# A nanobody against a BIM1-like copper protein: residue-by-residue notes

## The target and the starting contacts

The target was a Copper acquisition factor BIM1-like domain-containing protein from Hypocreomycetidae, possibly shown here as one domain of a longer chain. The structures and binding outcomes in these notes all came from computational prediction, not from measurement, and whether any of these designs really binds is unknown.

Target sequence: MRSSLVSLGLASLASAHFLVTSPASIGFDEKVEGNAPCGGFQPDLSNSSQLVDFHAGGDAIALRLTHTQATWLFRVTDDPTAQSGWEQVFPIVMQSGLGDFCEPQITIPDKFVGKKGVIGVAVNAPDGILYQCISANFVEGVNSKAPSACKNSSIKVDFSSDPQLTALLGSGGSGSSSSSNSSSPSSTKGSAPSASPTHNAAASLSGALSLWTVALLGGAFML

The binder was a nanobody, a single antibody domain that reaches its target mainly through three loops, CDR1, CDR2 and CDR3. Residues in both chains are numbered sequentially along the sequences shown.

Starting binder sequence: EVQLVESGGGLVQTGDSLRLSCAASGSISNIVSMAWFRQAPGKQRELVARVFFDGTLAYADFAKVRFTISRDTAKQTVYLQMSSLRPEDTAVYYCAVQNLLNQYWGQGTQVTVSS

Computed backbone of the complex, before any changes:
Amino acid sequence: MRSSLVSLGLASLASAHFLVTSPASIGFDEKVEGNAPCGGFQPDLSNSSQLVDFHAGGDAIALRLTHTQATWLFRVTDDPTAQSGWEQVFPIVMQSGLGDFCEPQITIPDKFVGKKGVIGVAVNAPDGILYQCISANFVEGVNSKAPSACKNSSIKVDFSSDPQLTALLGSGGSGSSSSSNSSSPSSTKGSAPSASPTHNAAASLSGALSLWTVALLGGAFML
Amino acid sequence: EVQLVESGGGLVQTGDSLRLSCAASGSISNIVSMAWFRQAPGKQRELVARVFFDGTLAYADFAKVRFTISRDTAKQTVYLQMSSLRPEDTAVYYCAVQNLLNQYWGQGTQVTVSS
């Protein structure tokens, strides 16, 4: 007997994950990164050592993806529990190729200036959605010079749409149980593309940006 | 290399209007936003106005009433119409274009508003 037990089949465990390389996140643990809303970590906005200053007029978020492809969402809330109030702050994008991805100028809505809040980064990879959070003081101004961590590998980034990520906006907590989605009725309509289905600005903005990606698909078709 | 070129700055009097223009010297793909920033001596660079690719606008509080941002997407050009100028508007005005991976900055154009 001998044997050989177990040895064999369990080797490959390349679990998908991503890292926030700048600014410092509130924590990372690849085993729980799939736990909404912050990857198994709880923001504590009363803990000043957890907070980074983030310029609302534009500041960088640098990331590293360990998958070859995924879709990104950047969102913000002033809910100290990070459970609700999520607003999109950058178009949903798809990264092709693993490695570093930096967005040098993420902007935050003016209403957050002078407040503390949470920036959420979510990625939809083939094996599920992963989360990290950054606790921040939102300060006035722009950081026009990217930090040294802000670099890009040989990757491609395109506008995209992702309903699973879009569902993380707004209430966030009842996303997929939008069993009321069934009430996404039949749009009785072949409507013109202009309709804004929801009035919520953030969701509408995402929808608009998503329509932009649809236009890209249509653009390839139209050309 | 793509470059952003601002024009339309200059010396004007309080109450005057100016229109700034900014054009890209080549094609920039996947534009997310175009914006105007300004920097007065001794101050941080600050947003004036931004237009997103879907037409959504954002203005700094000081600009909401007196300034208007607009763009010509076909020409990759962004404009800032400034009305009722005041001495406090004196600054270098910078054009910015953001695409998915990069932020492009112009060299800036000086606006000086005298009493």
């Amino acid at each position: 007997m001998r044997s050989s037990l177990v040895s064999l089949g369990l080797a490959s465990l390349a679990s998908a994950h991503f890292l926030v390389t700048s600014p410092a996140s509130i924590g990372f643990d690849e085993k729980v990164e799939g736990n909404a809303p912050c990857g198994g970590f709880q923001p504590d906005l009363s803990n000043s050592s957890q907070l980074v200053d983030f310029h609302a007029g534009g500041d960088a978020i640098a990331l590293r993806l360990t998958h070859t492809q995924a879709t990104w969402l950047f969102r913000v809330t002033d809910d100290p529990t990070a459970q609700s109030g999520w607003e999109q702050v950058f178009p949903i994008v798809m990264q092709s190729g693993l490695g570093d991805f930096c967005e040098p100028q993420i902007t935050i809505p003016d209403k957050f200036v002078g407040k503390k809040g949470v920036i959420g980064v979510a990625v939809n990879a083939p094996d599920g959605i992963l989360y990290q959070c950054i606790s921040a003081n939102f300060v006035e101004g722009v950081n026009s010079k990217a930090p040294s961590a802000c670099k890009n590998s040989s990757i491609k980034v395109d506008f995209s749409s992702d309903p699973q990520l879009t569902a993380l906006l707004g209430s966030g907590g009842s996303g997929s149980s939008s069993s009321s989605n069934s009430s996404s009725p039949s749009s009785t309509k072949g409507s013109a593309p202009s309709a804004s289905p929801t009035h919520n600005a953030a969701a509408s903005l995402s929808g608009a940006l998503s329509l932009w990606t649809v236009a890209l698909l249509g653009g390839a078709f139209m050309l | 290399e793509v470059q952003l070129v601002e024009s339309g700055g200059g010396l004007v009097q309080t109450g005057d209007s100016l229109r700034l223009s900014c054009a890209a010297s080549g094609s920039i793909s996947n534009i997310v936003s175009m914006a105007w920033f300004r920097q007065a001596p001794g101050k941080q660079r600050e947003l004036v106005a931004r237009v997103f690719f879907d037409g959504t606008l954002a203005y700094a509080d000081f600009a909401k009433v007196r300034f208007t941002i607009s763009r010509d997407t076909a020409k990759q050009t962004v404009y800032l119409q400034m009305s009722s100028l005041r001495p406090e508007d004196t600054a270098v005005y910078y054009c910015a274009v953001q695409n998915l991976l990069n932020q492009y900055w112009g060299q800036g154009t000086q606006v000086t508003v005298s009493s």

The modelled site on the target was largely greasy. Strand residues V93, F101, V157 and F159 lay near loop residues F90, P91 and P104, and a helix carried L211 and W212. Polar groups interrupted this surface: E103 and D158 on strands, Q105 on a loop, and the exposed backbone at G57.

In the starting model, the binder's CDR3 supplied much of the contact. Its L100 sat against the target's F90, V157, D158 and F159, while its L101 covered F101 and V157. From CDR1, V32 touched F90, P91 and F159, and N30 rested on F159. From CDR2, R50 hydrogen-bonded to the backbone of G57. Framework residues F37 and R45 met V142, and W105 met S144. Two binder acids, E46 and D61, lay close to the target acids E140 and D110, where like charges would be expected to repel.

## The polar ends of CDR3

The first variant carried the replacement Q98S. Q98, in CDR3, had hydrogen bonds to the target's E103 and to the backbone of Q105. The replacement was predicted to be neutral, so the starting design remained the running best. S98 kept only a marginal contact with Q105, its shorter side chain having given up both hydrogen bonds. The pose also shifted, bringing the binder's F53 against P91 and taking T56 off L205. The new F53 contact may have offset part of the loss, though the contacts alone cannot settle that.

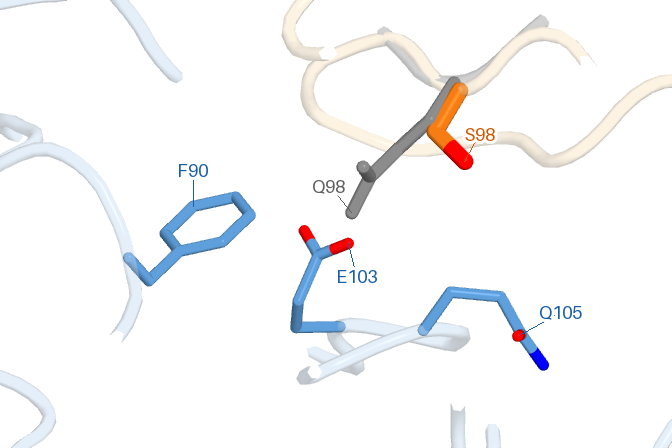
Close-up of Q98S near target residues F90, E103 and Q105, with the old side chain in gray, the new one in orange and the target's residues in blue. Only one of the repeated predictions is pictured each time, with dashes for its possible hydrogen bonds; the text follows the consensus of the predictions, so the two can differ.

Next came Q103L, at the far end of CDR3, where Q103 had rested against the target's Q105. This variant was predicted to bind better than the starting design, and L103 was carried forward in the new running best. L103 touched P104 as well as Q105. In the shifted pose the binder's R50 also gained a hydrogen bond to Q105, while V32 lost P91 and T56 lost L205. A plausible reason for the predicted gain is that leucine, being apolar, suits the proline better than glutamine does.

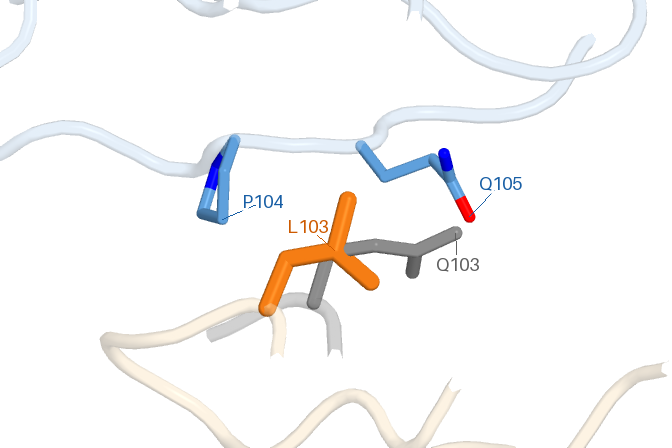
Close-up of Q103L with target residues P104 and Q105.

## Around F53 and the greasy centre

F53N changed an aromatic residue in CDR2. In the running best, F53 had no steady contact with the target. The modelled interaction was essentially unchanged, and F53 was kept. N53 came only into marginal contact with L223 after a shift in pose. With so little touching before or after, a neutral result is unsurprising.

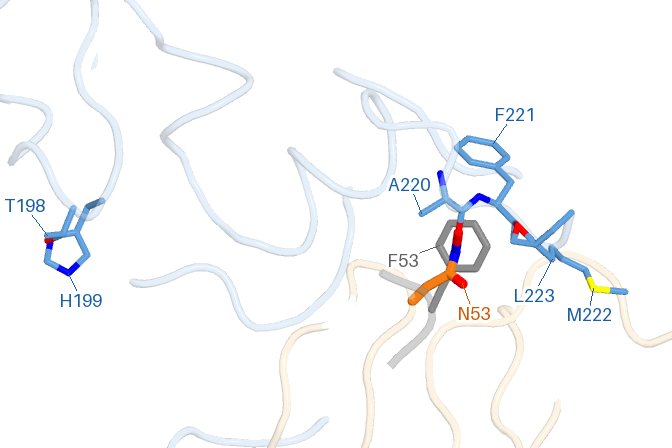
Close-up of F53N with target residues T198, H199, A220, F221, M222 and L223.

The following variant, L100I, altered the middle of CDR3. L100 had been set among the target's F90, V93, V157, D158 and F159. The replacement was predicted to be beneficial, and I100 joined L103 in the running best. I100 held on to V93, V157, D158 and F159, gave up F90 and picked up F101. The pose moved too: N30 gained a hydrogen bond to D158, and both F52 and F53 came against W212. Leucine and isoleucine are equally greasy and the same size, so the likeliest difference is one of shape, with the branched side chain fitting this patch better. The contacts gained elsewhere may also have contributed.

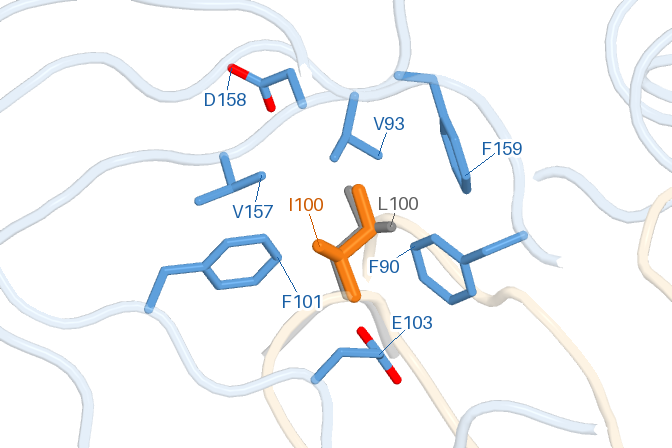
Close-up of L100I with target residues F90, V93, F101, E103, V157, D158 and F159.

F53N was then made again, this time on the running best with L103 and I100. F53 now had real contacts to lose, since it lay against the target's P91 and W212. Even so, the model predicted no meaningful change, and F53 stayed. N53 made no steady contact with the target, and the pose shifted. The smaller, polar asparagine would be expected to give up apolar contact here, so the neutral outcome suggests that F53 contributed little to predicted binding, even when it was touching the target.

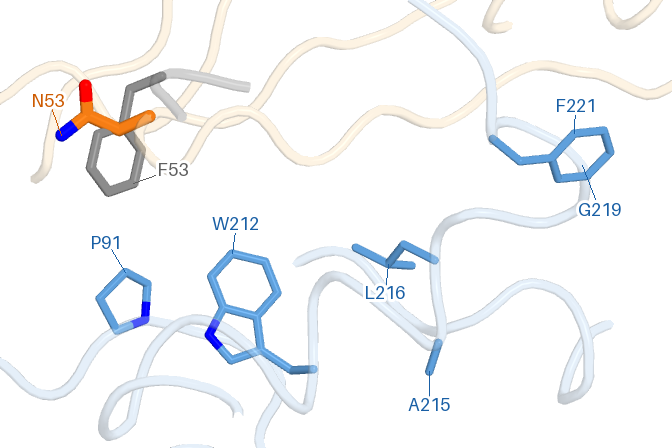
Close-up of F53N, made on the later design, with target residues P91, W212, A215, L216, G219 and F221.

R50T replaced the arginine of CDR2. R50 had hydrogen bonds to the backbone of G57 and to Q105. The variant was predicted to bind far worse, and R50 was retained. T50 had no steady contact with the target at all. Threonine is much shorter and carries no charge, so it probably could not replace the arginine's polar contacts.

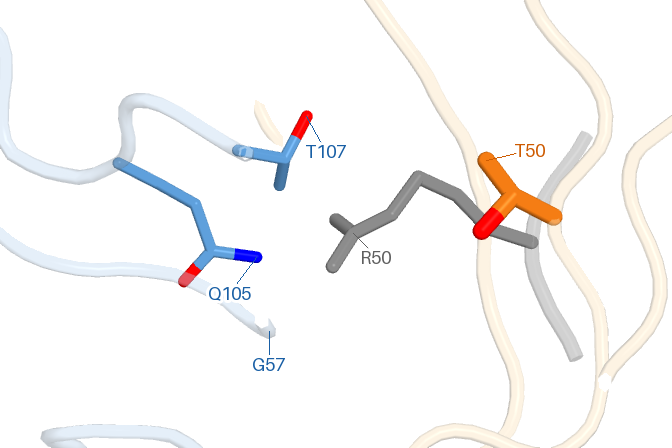
Close-up of R50T with target residues G57, Q105 and T107.

In L101Y, the edit fell on the CDR3 leucine next to I100. L101 had been packed against the target's F101 and V157. A large predicted loss followed, leaving L101 in the running best. Y101 still met V157 but no longer F101, and the pose shifted. Tyrosine is bulkier than leucine and adds a polar hydroxyl, either of which may have suited this greasy spot poorly; this one variant cannot separate size from polarity.

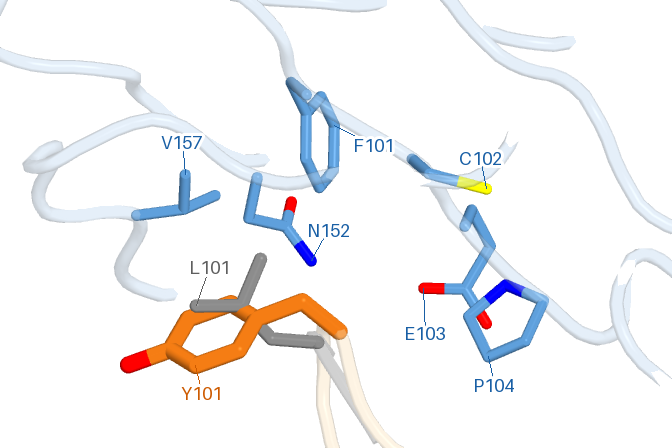
Close-up of L101Y with target residues F101, C102, E103, P104, N152 and V157.

## CDR1 and the neighbouring loop tips

N30D tested a negative charge in CDR1. N30 had a hydrogen bond to the target's D158 and also lay against F159. Predicted binding stayed about level, and N30 was kept. D30 still touched F159, but the hydrogen bond had gone, and two acids now faced each other at D158. The pose shifted as well, with W105 reaching V142 and F53 leaving P91 and W212. Like charges should be unfavourable, so the retained contact with F159 may have helped to limit the cost.

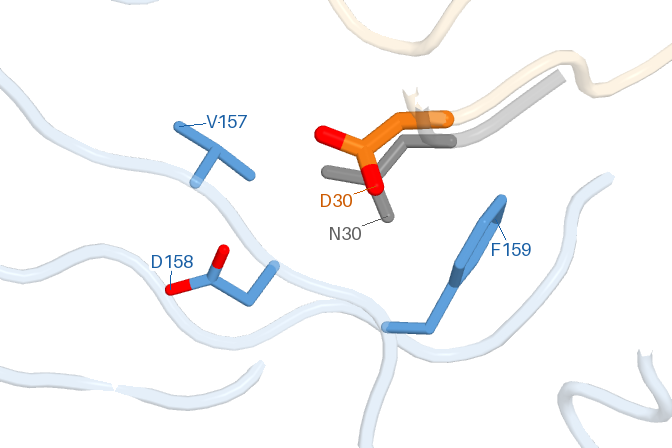
Close-up of N30D with target residues V157, D158 and F159.

D54K reversed the charge at the tip of CDR2, where D54 had only grazed the target's L211. The replacement was predicted to be neutral, and D54 remained. K54 made no steady contact, and the pose shifted. L211 is uncharged and offers neither an acid nor a lysine a charge partner, which may be why the swap mattered so little.

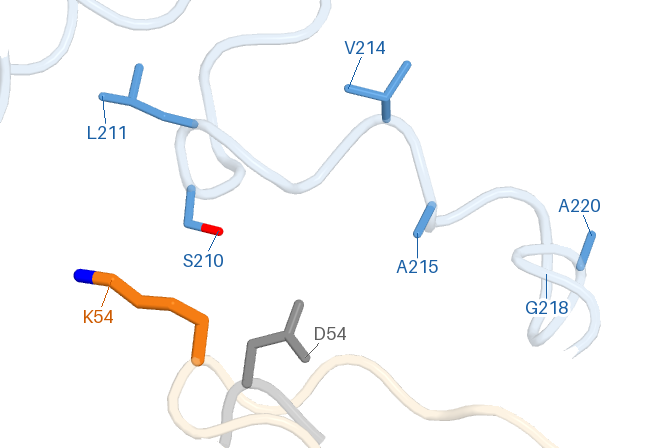
Close-up of D54K with target residues S210, L211, V214, A215, G218 and A220.

L103Y returned to the CDR3 position where leucine had replaced glutamine. L103 was touching the target's P104 and Q105. This variant was predicted to bind worse than the running best, so L103 stayed. Y103 kept Q105 but lost P104, and in the shifted pose R50 no longer had its hydrogen bond to Q105. The larger, more polar tyrosine may fit less well beside P104, although the loss at R50 could account for some of the decline.

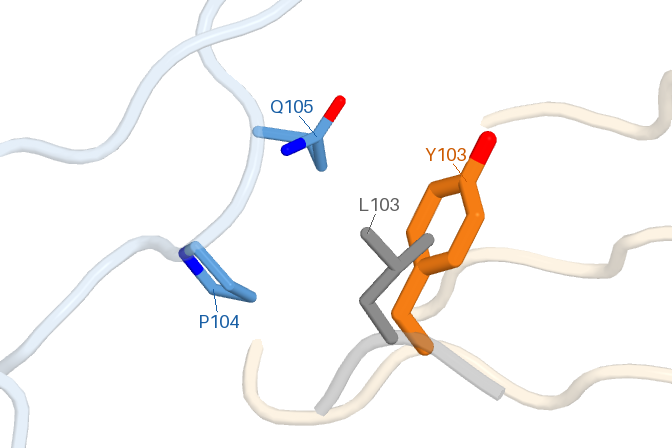
Close-up of L103Y with target residues P104 and Q105.

I31V made a small trim in CDR1, where I31 was only just in reach of the target's F159. The modelled interaction held steady, and I31 was kept. V31 had the same marginal contact, while F53 lost W212 as the pose shifted. Valine is only slightly smaller than isoleucine and just as apolar, which fits a neutral result.

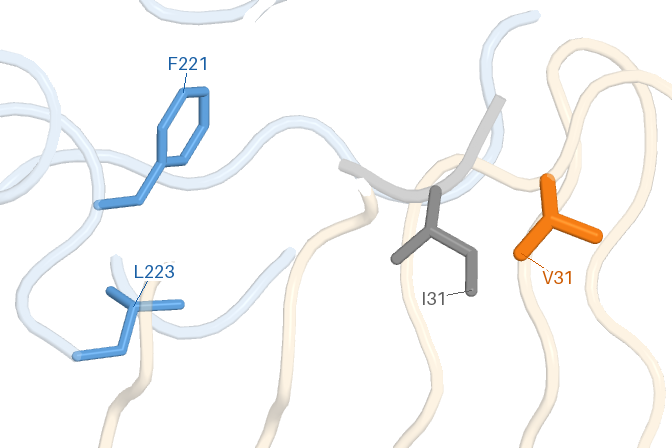
Close-up of I31V with target residues F221 and L223.

I31D then placed an acid at the same position, again starting from an isoleucine with slight contact to F159. It was predicted to be strongly deleterious, and I31 stayed. The model could not place this variant on the target with confidence, so no new contacts can be read from it. Since valine was tolerated here, the likely problem is the charge and polarity of aspartate in an apolar setting, not the loss of isoleucine's exact shape.

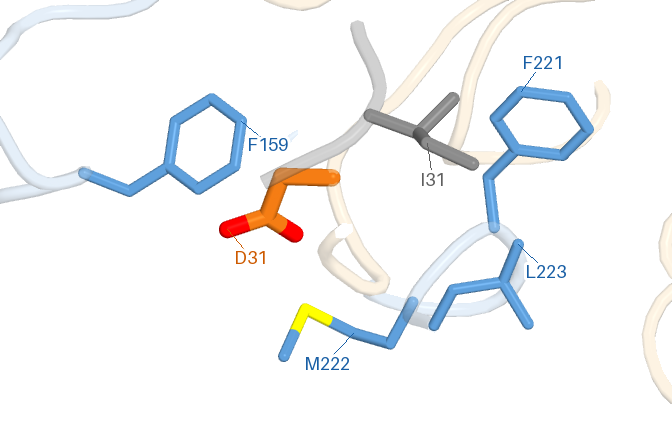
Close-up of I31D, the variant laid onto the earlier design's pose, with target residues F159, F221, M222 and L223.

## The CDR2 tip and the base of CDR3

D54E lengthened the acid at the CDR2 tip while keeping its charge. D54 was still only skimming L211. The variant was predicted to perform about as well as the running best, which kept D54. E54 had no steady contact. With the shift in pose, F52 lost W212, and F53 lost both P91 and W212. Along with the lysine result, this suggests that neither the sign of the charge nor the length of the side chain matters much at this position.

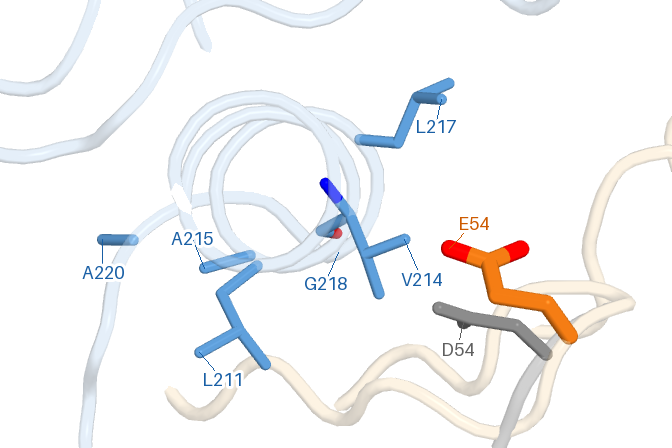
Close-up of D54E with target residues L211, V214, A215, L217, G218 and A220.

T56I exchanged a small polar residue of CDR2 for a greasier one. T56 lay against the target's L211. No clear change in binding was predicted, and T56 was kept. I56 met the same leucine, so the extra apolar surface apparently brought no new partner.

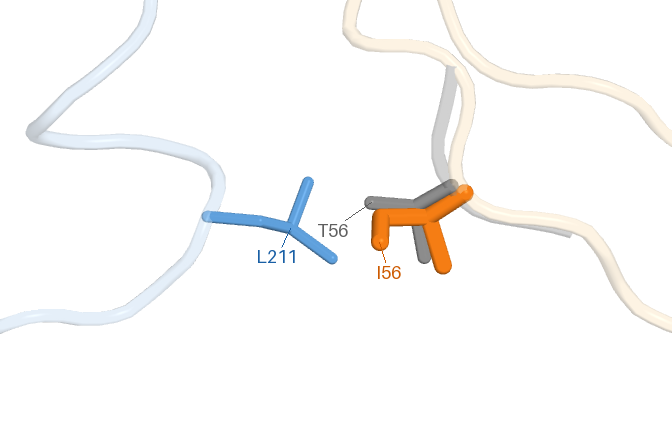
Close-up of T56I with target residue L211.

N99S altered the CDR3 residue between Q98 and I100. N99 had just brushed the target's E103. The replacement was predicted to strengthen binding, and S99 was carried forward. S99 had the same slight contact with E103 as before. The one contact gained was elsewhere, a hydrogen bond from W105 to the backbone of S144. That bond may have helped, but the contacts do not show how the serine would have brought it about.

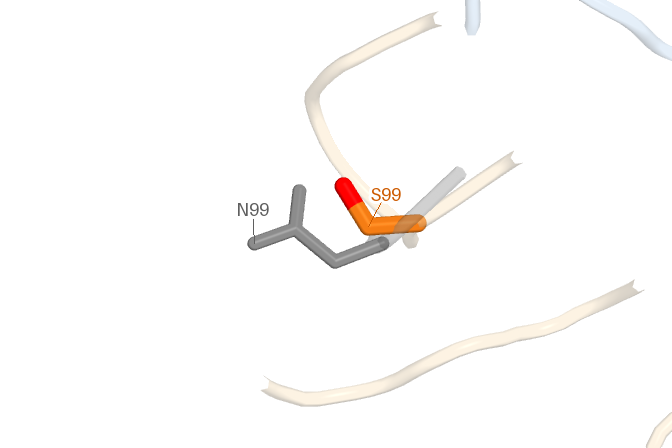
Close-up of N99S, with no target residue close enough to be drawn.

## The final interface and what this target wants

The overall best design was the one carrying Q103L, L100I and N99S together. It was predicted to bind far better than the starting design, and its modelled interface was confident.

Final binder sequence: EVQLVESGGGLVQTGDSLRLSCAASGSISNIVSMAWFRQAPGKQRELVARVFFDGTLAYADFAKVRFTISRDTAKQTVYLQMSSLRPEDTAVYYCAVQSILNLYWGQGTQVTVSS

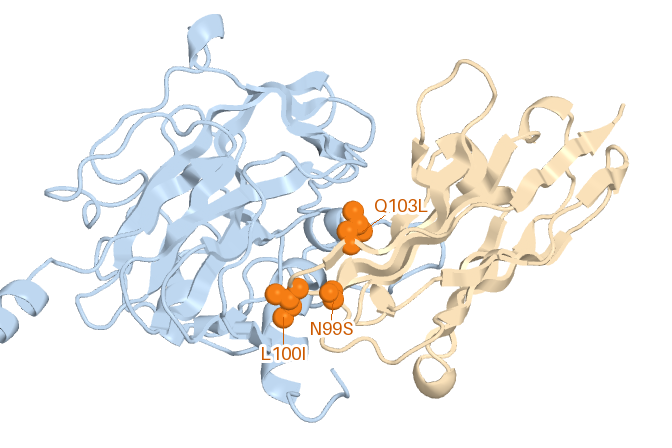
The whole final complex, with the target in pale blue, the binder in pale orange and the side chains that differ from the start as orange spheres.

The predictions favor a compact, greasy CDR3 against the target's strands. At position 100, isoleucine was preferred to leucine beside V93, F101, V157, D158 and F159. Position 101 should stay leucine on present evidence, as tyrosine was costly there. At position 103, leucine did better than glutamine and also better than tyrosine, so a modest apolar side chain seems to suit P104 and Q105. Serine at position 99 was favored for reasons that remain unclear.

The polar anchor to protect is R50, which reached the backbone of G57 and also Q105; threonine could not stand in for it. Position 31 should remain apolar, since valine was tolerated but aspartate was not.

Other positions look more forgiving. Q98, N30, F53, D54 and T56 all accepted the replacements tried with little predicted change, even where visible contacts were lost. Each was tested with only one or two substitutes, and Q98 only in the starting design, so this tolerance should not be stretched to every residue. The things to avoid are an acid at position 31, the loss of the arginine at position 50, and a bulky tyrosine at position 101 or 103.